User: The target is the rRNA large subunit m3Psi methyltransferase RlmH from Candidatus Arthromitus.

Target sequence: MLREVSLISVGILKDYFKKIENNYKGKINFINIKESNKRLESNSILNMINKNKNSLYVLFDLNGTKNLNEINKIKNINKHVYFIIGGSEGVCDEVRNKCNYVIKLSDFTYPHQIFKLIALQFVEKMFLK

Starting minibinder: DEDEEDDDSDDEIFDLVILLLRDILEALNEDEEDPEEMKDIIKELKDWLRALFIFAEFSADDDDSGKGEVIRILIKQVRDLIDELKEKVQ

In silico complex, binder last:
């Protein structure tokens, strides 16, 4: 493996979506945060960031960049990459401030679970061989 | 190489979303699905469709960027998926 990639996400996919998620087992390491509220979810994410400081953290956020040239720079960094999807309310600003990159996949709105699947496709296509 | 000003992720994501919608339909066609799960995903897709209509209404003058056409295609694809899932529930 040239590169390890993890996805931190809030909530569990319903069974009918887990079939699609299973296509990414072995390629992307899944880390699930229990769905609760924005502050508790953000605190859990912050604890992970503080434990693994020599890693790269990439937040999916509506205020992030869509610029592919900037997004592609992430590929050149030789670190374990953690992609982060917050809950339905997003994350606290403290999480955003601790992330090395903040990216936006699209201007369009997606159901949260659909977005999680799109993010998995994106990570595979853009960052894995 | 010379297309540097319009390098964004929307085009890449649009293609991925269309493929995902097909994957959802295929996955649900291959399995015996619980009717309650089918109703649940139909509800989520209907909520998404409503949001897309609102987004399309606010973006009606964006033909120069092509986003209007992309939104219309996505709306059609989501609606078609909903209709196919409704037929499976009946």
């Amino acid at each position: 493996m040239l590169r390890e990639v993890s996805l931190i996400s809030v909530g569990i996919l319903k069974d009918y979506f887990k079939k699609i998620e299973n296509n990414y087992k072995g390629k992307i390491n899944f880390i699930n945060i229990k769905e609760s509220n924005k502050r508790l979810e953000s605190n859990s994410i912050l604890n992970m960031i503080n434990k693994n400081k020599n890693s790269l953290y990439v937040l999916f956020d509506l205020n992030g960049t869509k610029n592919l040239n900037e997004i592609n720079k992430i590929k050149n960094i030789n670190k374990h990459v953690y992609f982060i999807i917050g809950g339905s309310e997003g994350v606290c600003d403290e999480v955003r401030n601790k992330c090395n990159y903040v990216i936006k996949l699209s201007d369009f709105t997606y159901p949260h679970q659909i977005f999680k699947l799109i993010a998995l496709q994106f990570v595979e296509k853009m960052f894995l061989k | 190489d010379e297309d540097e000003e319009d390098d964004d992720s929307d085009d890449e994501i649009f293609d991925l979303v269309i493929l995902l919608l097909r994957d959802i339909l295929e996955a649900l066609n291959e399995d015996e699905e619980d009717p309650e799960e089918m109703k649940d995903i139909i509800k989520e897709l209907k909520d998404w469709l409503r949001a897309l209509f609102i987004f399309a209404e606010f973006s009606a003058d964006d033909d120069d960027s092509g986003k209007g056409e992309v939104i219309r295609i996505l709306i059609k694809q989501v609606r078609d998926l909903i209709d196919e899932l409704k037929e499976k529930v009946q």

Model: All structures and outcomes here are computed predictions, with no experimental confirmation.

User: Binder Ser9 hydrogen-bonds to the target backbone at Lys66, Lys104 and Leu105, and binder Lys67 pairs with target Asp107. What does p.Ser9Glu + p.Lys67Gln do to binding?

Model: Predicted binding is essentially unaltered, so the parent stays. Binder Glu9 bonds to target Leu68's backbone instead, and the Asp107 salt bridge disappears. Added packing on target Phe108 may offset the losses.

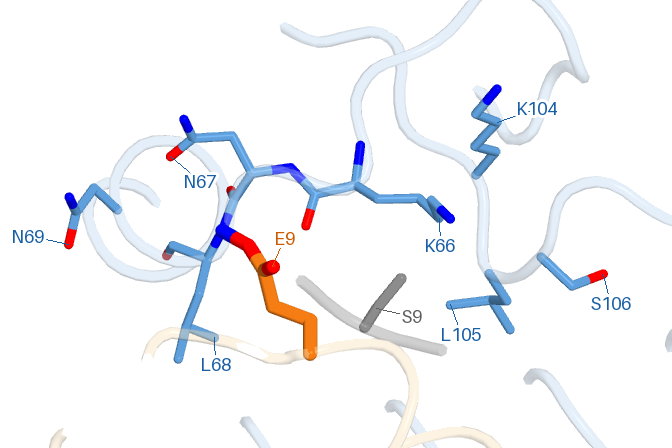
The p.Ser9Glu edit, old side chain gray and new orange, with target Lys66, Leu68 and Leu105 in blue. Each close-up shows one of several predicted models, with close polar atoms joined by dashes; the discussion ignores those that don't recur across predictions.

User: Binder Ile13 sits against target Leu105, Ser106, Ile118 and Phe122, while binder Ala51 grazes target Thr109. Is p.Ile13Phe + p.Ala51Leu an upgrade or a downgrade?

Model: A large predicted downgrade, with no reliable placement. The larger side chains may crowd the interface, though neither is isolated.

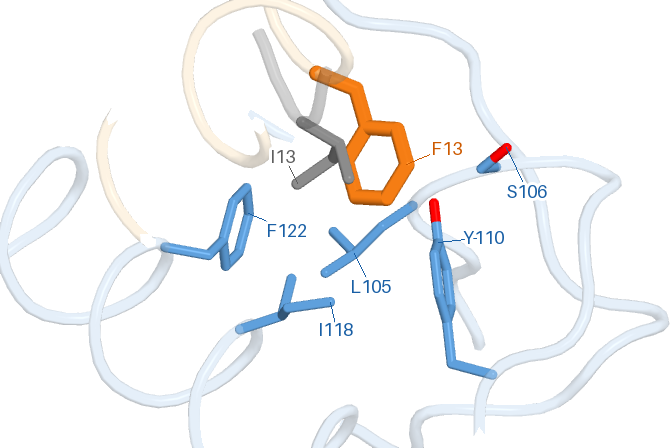
The p.Ile13Phe edit with target Leu105, Ile118 and Phe122.

User: Binder Leu16 touches target Gln121 and Phe122; binder Glu37 lies by target Asp15 and Tyr16. Any benefit from p.Leu16Gln + p.Glu37Lys?

Model: None, it is a severe predicted liability. No convincing complex forms, perhaps because polar glutamine poorly suits target Phe122.

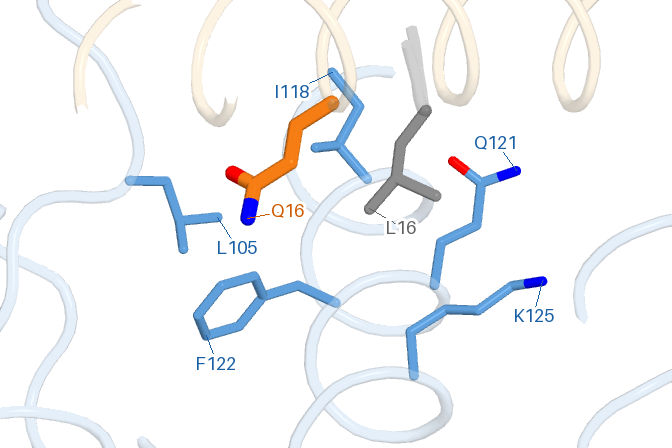
The p.Leu16Gln edit, overlaid on the parent's pose, with target Gln121 and Phe122.

User: Binder Ile71, in helix 3, contacts target Phe108. Does p.Ile71Val improve on the parent?

Model: No, it is predicted to be on par, and the parent stays. Valine still reaches that ring, so the extra carbon seems dispensable.

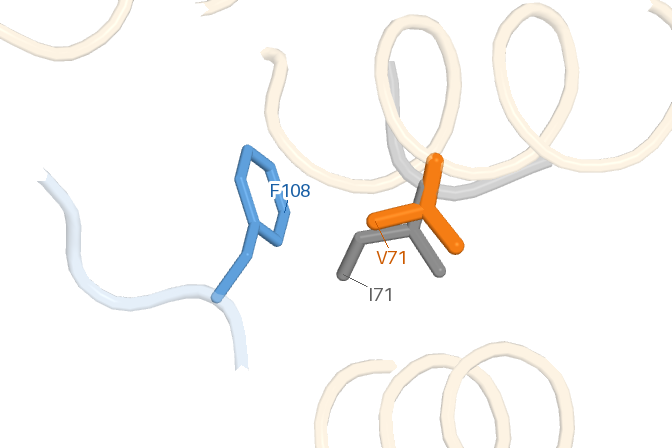
The p.Ile71Val edit with target Phe108.

User: Binder Leu20, in helix 1, meets target Ile20, Leu117, Ile118 and Gln121; binder Asp34 has no stable contact. How does p.Leu20Val + p.Asp34Ser affect binding?

Model: Predicted binding is enhanced, and this mutant becomes the parent. Valine gives up target Ile20, which binder Asp23 now touches while hydrogen-bonding to target Gln121. Binder Ser34 remains unengaged. A shorter side chain may seat the helix better, but either edit could contribute.

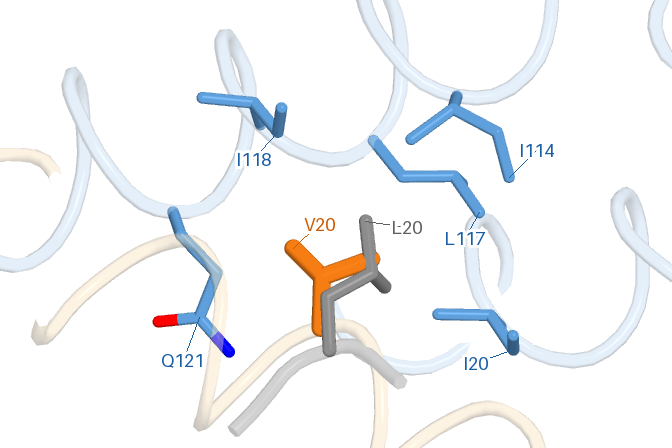
The p.Leu20Val edit with target Ile20, Leu117, Ile118 and Gln121.

User: Binder Leu16 and Leu19 both touch target Gln121 and Lys125, the former also Phe122. Is p.Leu16Lys + p.Leu19Lys a step up or down?

Model: A long step down in the prediction, with no dependable pose. The lysines probably sacrifice hydrophobic packing and repel target Lys125.

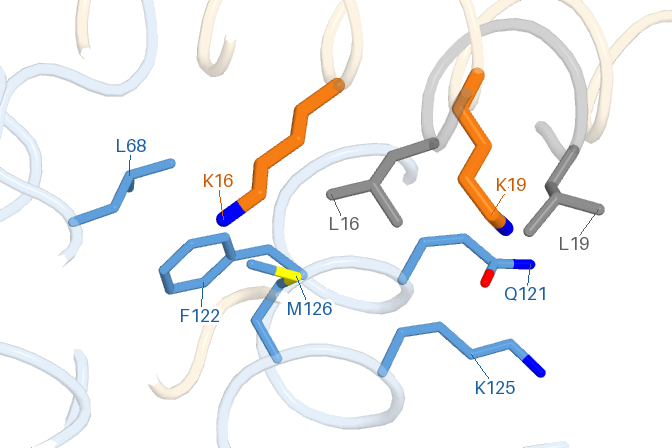
The p.Leu16Lys + p.Leu19Lys edits, overlaid on the parent's pose, with target Gln121, Phe122 and Lys125.

User: Binder Ile13 contacts target Leu105 and Phe122, and binder Glu33 pairs with target Lys19. Any gain from p.Ile13Val + p.Glu33Asn?

Model: Yes, a predicted benefit, and both edits carry forward. Valine keeps only target Leu105, the salt bridge goes, and binder Ile41 reaches target Phe17. These contacts do not readily explain the gain.

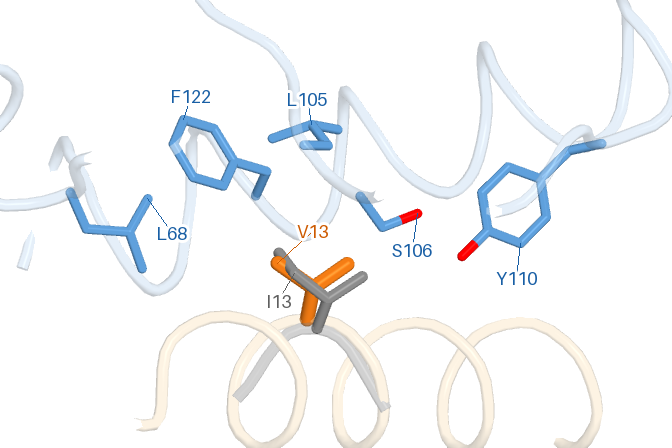
The p.Ile13Val edit with target Leu105 and Phe122.

User: Binder Ile24 rests on target Phe17, Ile20 and Leu117. Is p.Ile24Met an improvement?

Model: Yes, a predicted improvement, giving a new parent. Methionine touches target Tyr16, Phe17, Ile20 and Ile114, and its backbone hydrogen-bonds to that tyrosine. Its longer, flexible chain likely fits this hydrophobic patch better.

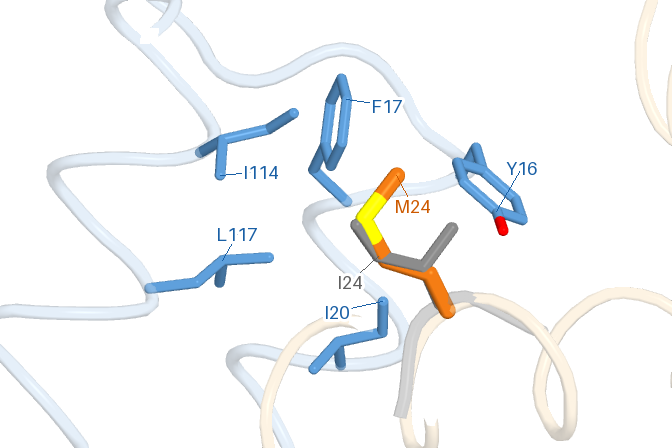
The p.Ile24Met edit with target Tyr16, Phe17, Ile20 and Ile114.

User: Binder Asp23 touches target Ile20 and bonds to Gln121; binder Leu45 skims target Ile114. What follows from p.Asp23Glu + p.Leu45Lys?

Model: Sharply reduced predicted binding, without a trustworthy pose. Glutamate may overshoot the hydrogen bond, or lysine's charge may disturb hydrophobic surroundings.

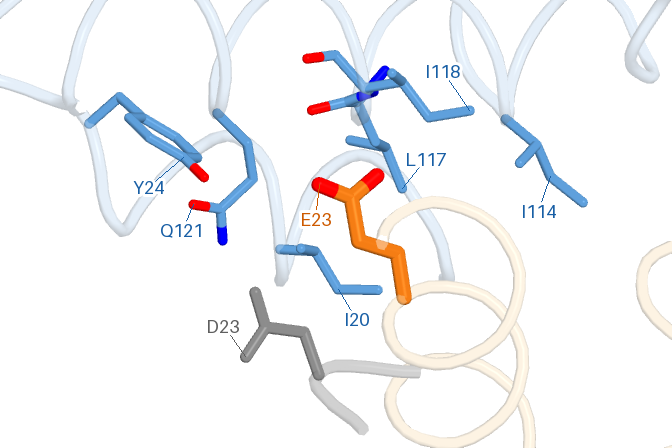
The p.Asp23Glu edit, overlaid on the parent's pose, with target Ile20 and Gln121.

User: Binder Leu19 leans on target Gln121, while binder Glu30 has no lasting contact. Is p.Leu19Arg + p.Glu30Lys an upgrade or a downgrade?

Model: A major modelled downgrade. Arginine hardly reaches target Gln121, lysine finds no partner, and binder Asp23 loses its contacts. Positive charge may be unwelcome near target Lys125.

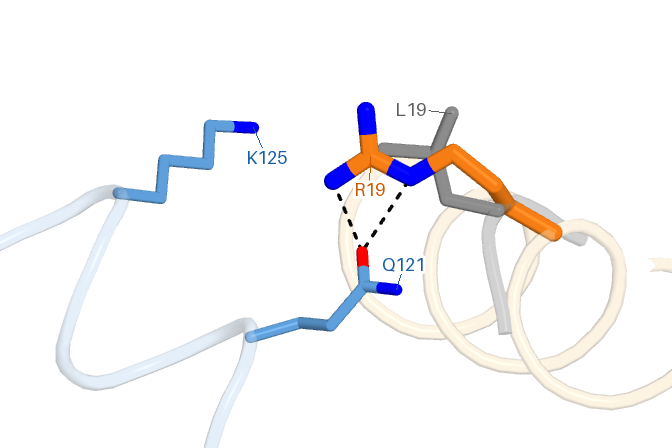
The p.Leu19Arg edit with target Gln121 and Lys125.

User: Binder Met24 covers its hydrophobic patch, and binder Leu28 touches target Tyr16. Any benefit from p.Met24Ile + p.Leu28Gln?

Model: None, predicted binding falls steeply. Isoleucine loses target Ile114, although both new residues contact target Tyr16. Shorter reach and added polarity may together weaken the packing.

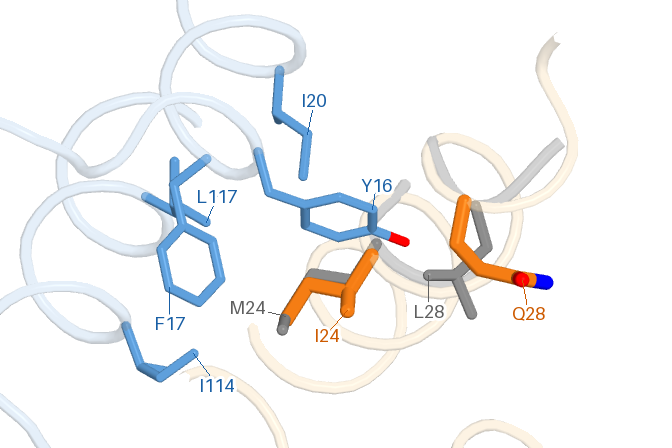
The p.Met24Ile + p.Leu28Gln edits with target Tyr16, Phe17 and Ile114.

User: Binder Leu16 meets target Gln121, Phe122 and Lys125; binder Glu44 pairs with target Lys14. Does p.Leu16Gln + p.Glu44Asp beat the parent?

Model: No, it is a large predicted step backward, with placement uncertain. Replacing binder Leu16 is again suspect, though shorter aspartate could also break the salt bridge.

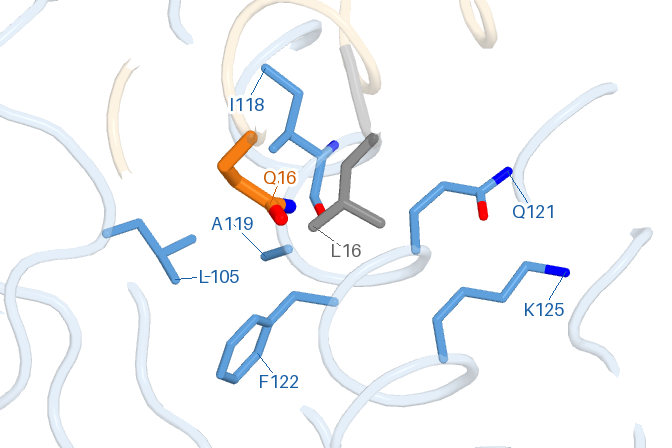
The p.Leu16Gln edit, overlaid on the parent's pose, with target Gln121, Phe122 and Lys125.

User: Binder Ser9 now touches target Lys66 and Leu68, and binder Met24 spans target Tyr16, Phe17, Ile20 and Ile114. What is the effect of p.Ser9Tyr + p.Met24Ile?

Model: Computed binding is about the same, so the parent stays. Isoleucine trades target Tyr16 and Ile114 for Leu117. Tyrosine may compensate by adding target Asn67, Phe122 and a hydrogen bond to the Lys104 backbone.

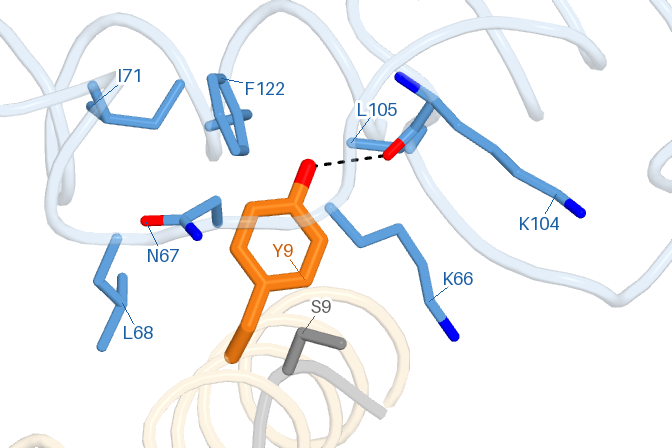
The p.Ser9Tyr edit with target Lys66, Leu68, Lys104 and Phe122.

User: Binder Leu19 contacts target Gln121, and binder Asp40 brushes target Lys14. Is p.Leu19Tyr + p.Asp40Ser better or worse?

Model: Far worse, as modelled. Tyrosine keeps target Gln121 and serine bonds to target Lys14, but binder Asp23 again loses its contacts, possibly displaced by the bulky ring.

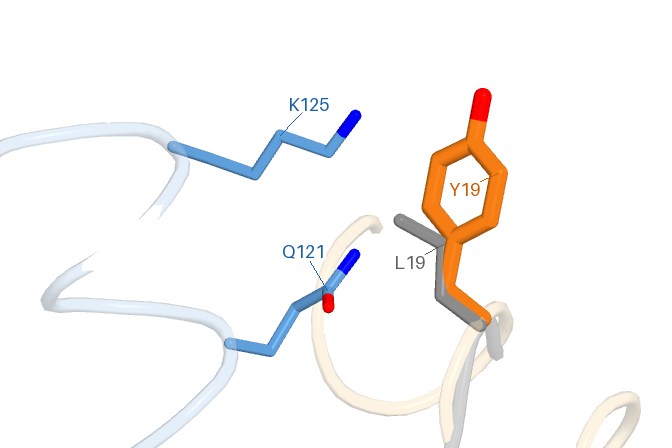
The p.Leu19Tyr edit with target Gln121 and Lys125.

User: Binder Leu28 touches target Tyr16; binder Glu37 bonds to the target backbone at Asp15 and Tyr16. Does p.Leu28Ile + p.Glu37Gln help?

Model: No, it is a heavy predicted liability. Isoleucine moves to target Phe17, and glutamine loses those hydrogen bonds. Loosening around target Tyr16 apparently outweighs relieving repulsion from target Asp15.

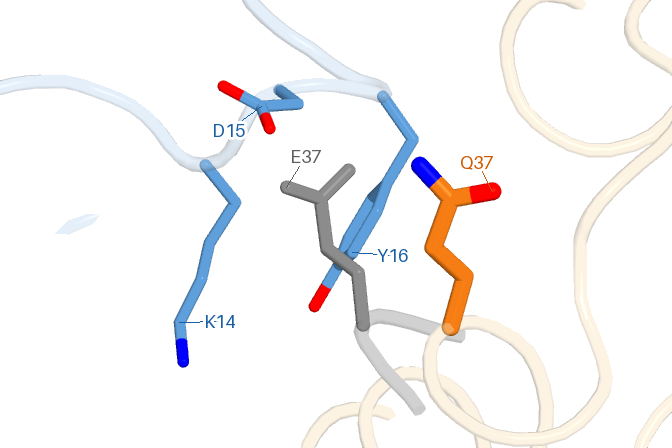
The p.Glu37Gln edit with target Lys14, Asp15 and Tyr16.

User: In helix 2, binder Leu45 grazes target Ile114, and binder Phe55 lies against target Phe108. Is p.Leu45Ser + p.Phe55Asn an improvement?

Model: Yes, a predicted improvement, and it becomes the parent. Asparagine keeps target Phe108 and hydrogen-bonds to target Tyr110, while serine makes no stable contact. The binder shifts, bringing its Leu16 onto target Ile118, so the gain may reflect overall reseating.

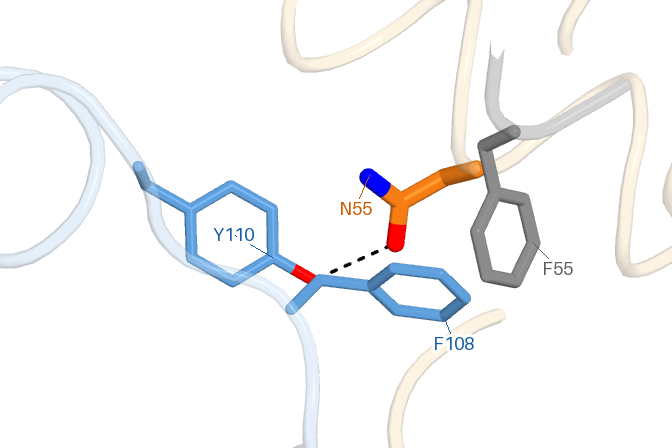
The p.Phe55Asn edit, old binder overlaid on the new pose, with target Phe108 and Tyr110.

User: Binder Ala27 nestles against target Lys19 and Ile20; binder Glu44 now just reaches target Tyr16. What does p.Ala27Gln + p.Glu44Asp do?

Model: It greatly reduces predicted binding, leaving no credible pose. Glutamine may be too large here, although aspartate could contribute.

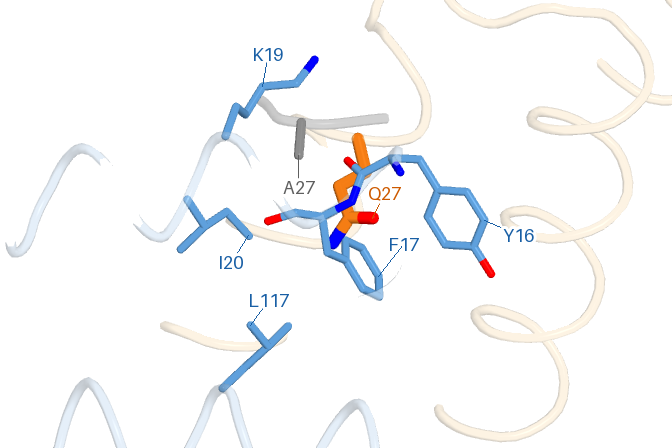
The p.Ala27Gln edit, overlaid on the parent's pose, with target Lys19 and Ile20.

User: Binder Ala27's backbone also bonds to target Lys19, and binder Trp48 spans target Tyr16, Phe17, Pro111 and Ile114. Is p.Ala27Gln + p.Trp48Phe an upgrade or a downgrade?

Model: A large predicted downgrade. Glutamine adds target Tyr16 but loses the backbone bond, and phenylalanine keeps only target Ile114. The smaller ring probably cannot bridge the patch, though neither edit is isolated.

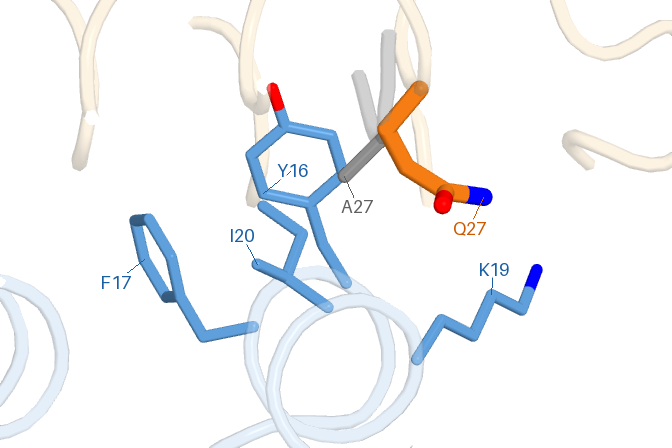
The p.Ala27Gln edit with target Tyr16, Lys19 and Ile20.

User: Which design is best overall?

Model: The one carrying p.Ile13Val + p.Leu20Val + p.Ile24Met + p.Glu33Asn + p.Asp34Ser + p.Leu45Ser + p.Phe55Asn. It is predicted to bind far better than the start, with a confidently modelled interface.

Final sequence: DEDEEDDDSDDEVFDLVILVLRDMLEALNEDENSPEEMKDIIKESKDWLRALFINAEFSADDDDSGKGEVIRILIKQVRDLIDELKEKVQ

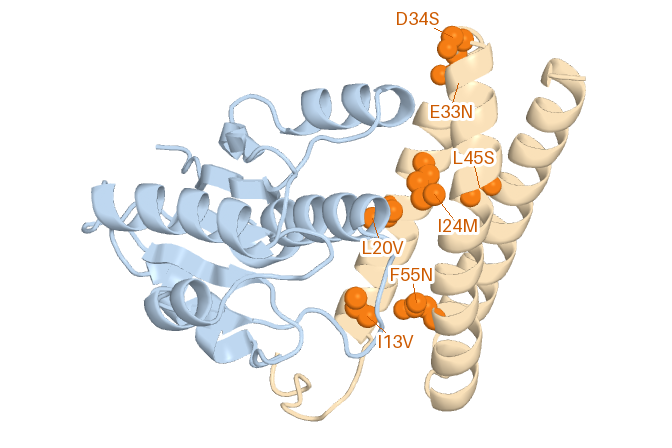
The final complex, target pale blue and binder pale orange, with side chains that differ from the start as orange spheres.

User: What does this target want from a binder?

Model: Most edits come in pairs, so individual preferences are inferences. On binder helix 1, the predictions favor leucines at 16 and 19 near target Gln121, compact valines at 13 and 20, and Asp23 bonding to that same glutamine. Further along, they favor flexible Met24, small Ala27 and Leu28, which cover target Tyr16, Phe17, Lys19 and Ile20.

On binder helix 2, they favor Trp48's broad ring across the hydrophobic patch and, together with Ser45, polar Asn55 bonding to target Tyr110.

They disfavor polar or charged residues at binder position 16, positive or aromatic ones at 19, extra bulk at 13 or 27, and edits that loosen the hold on target Tyr16.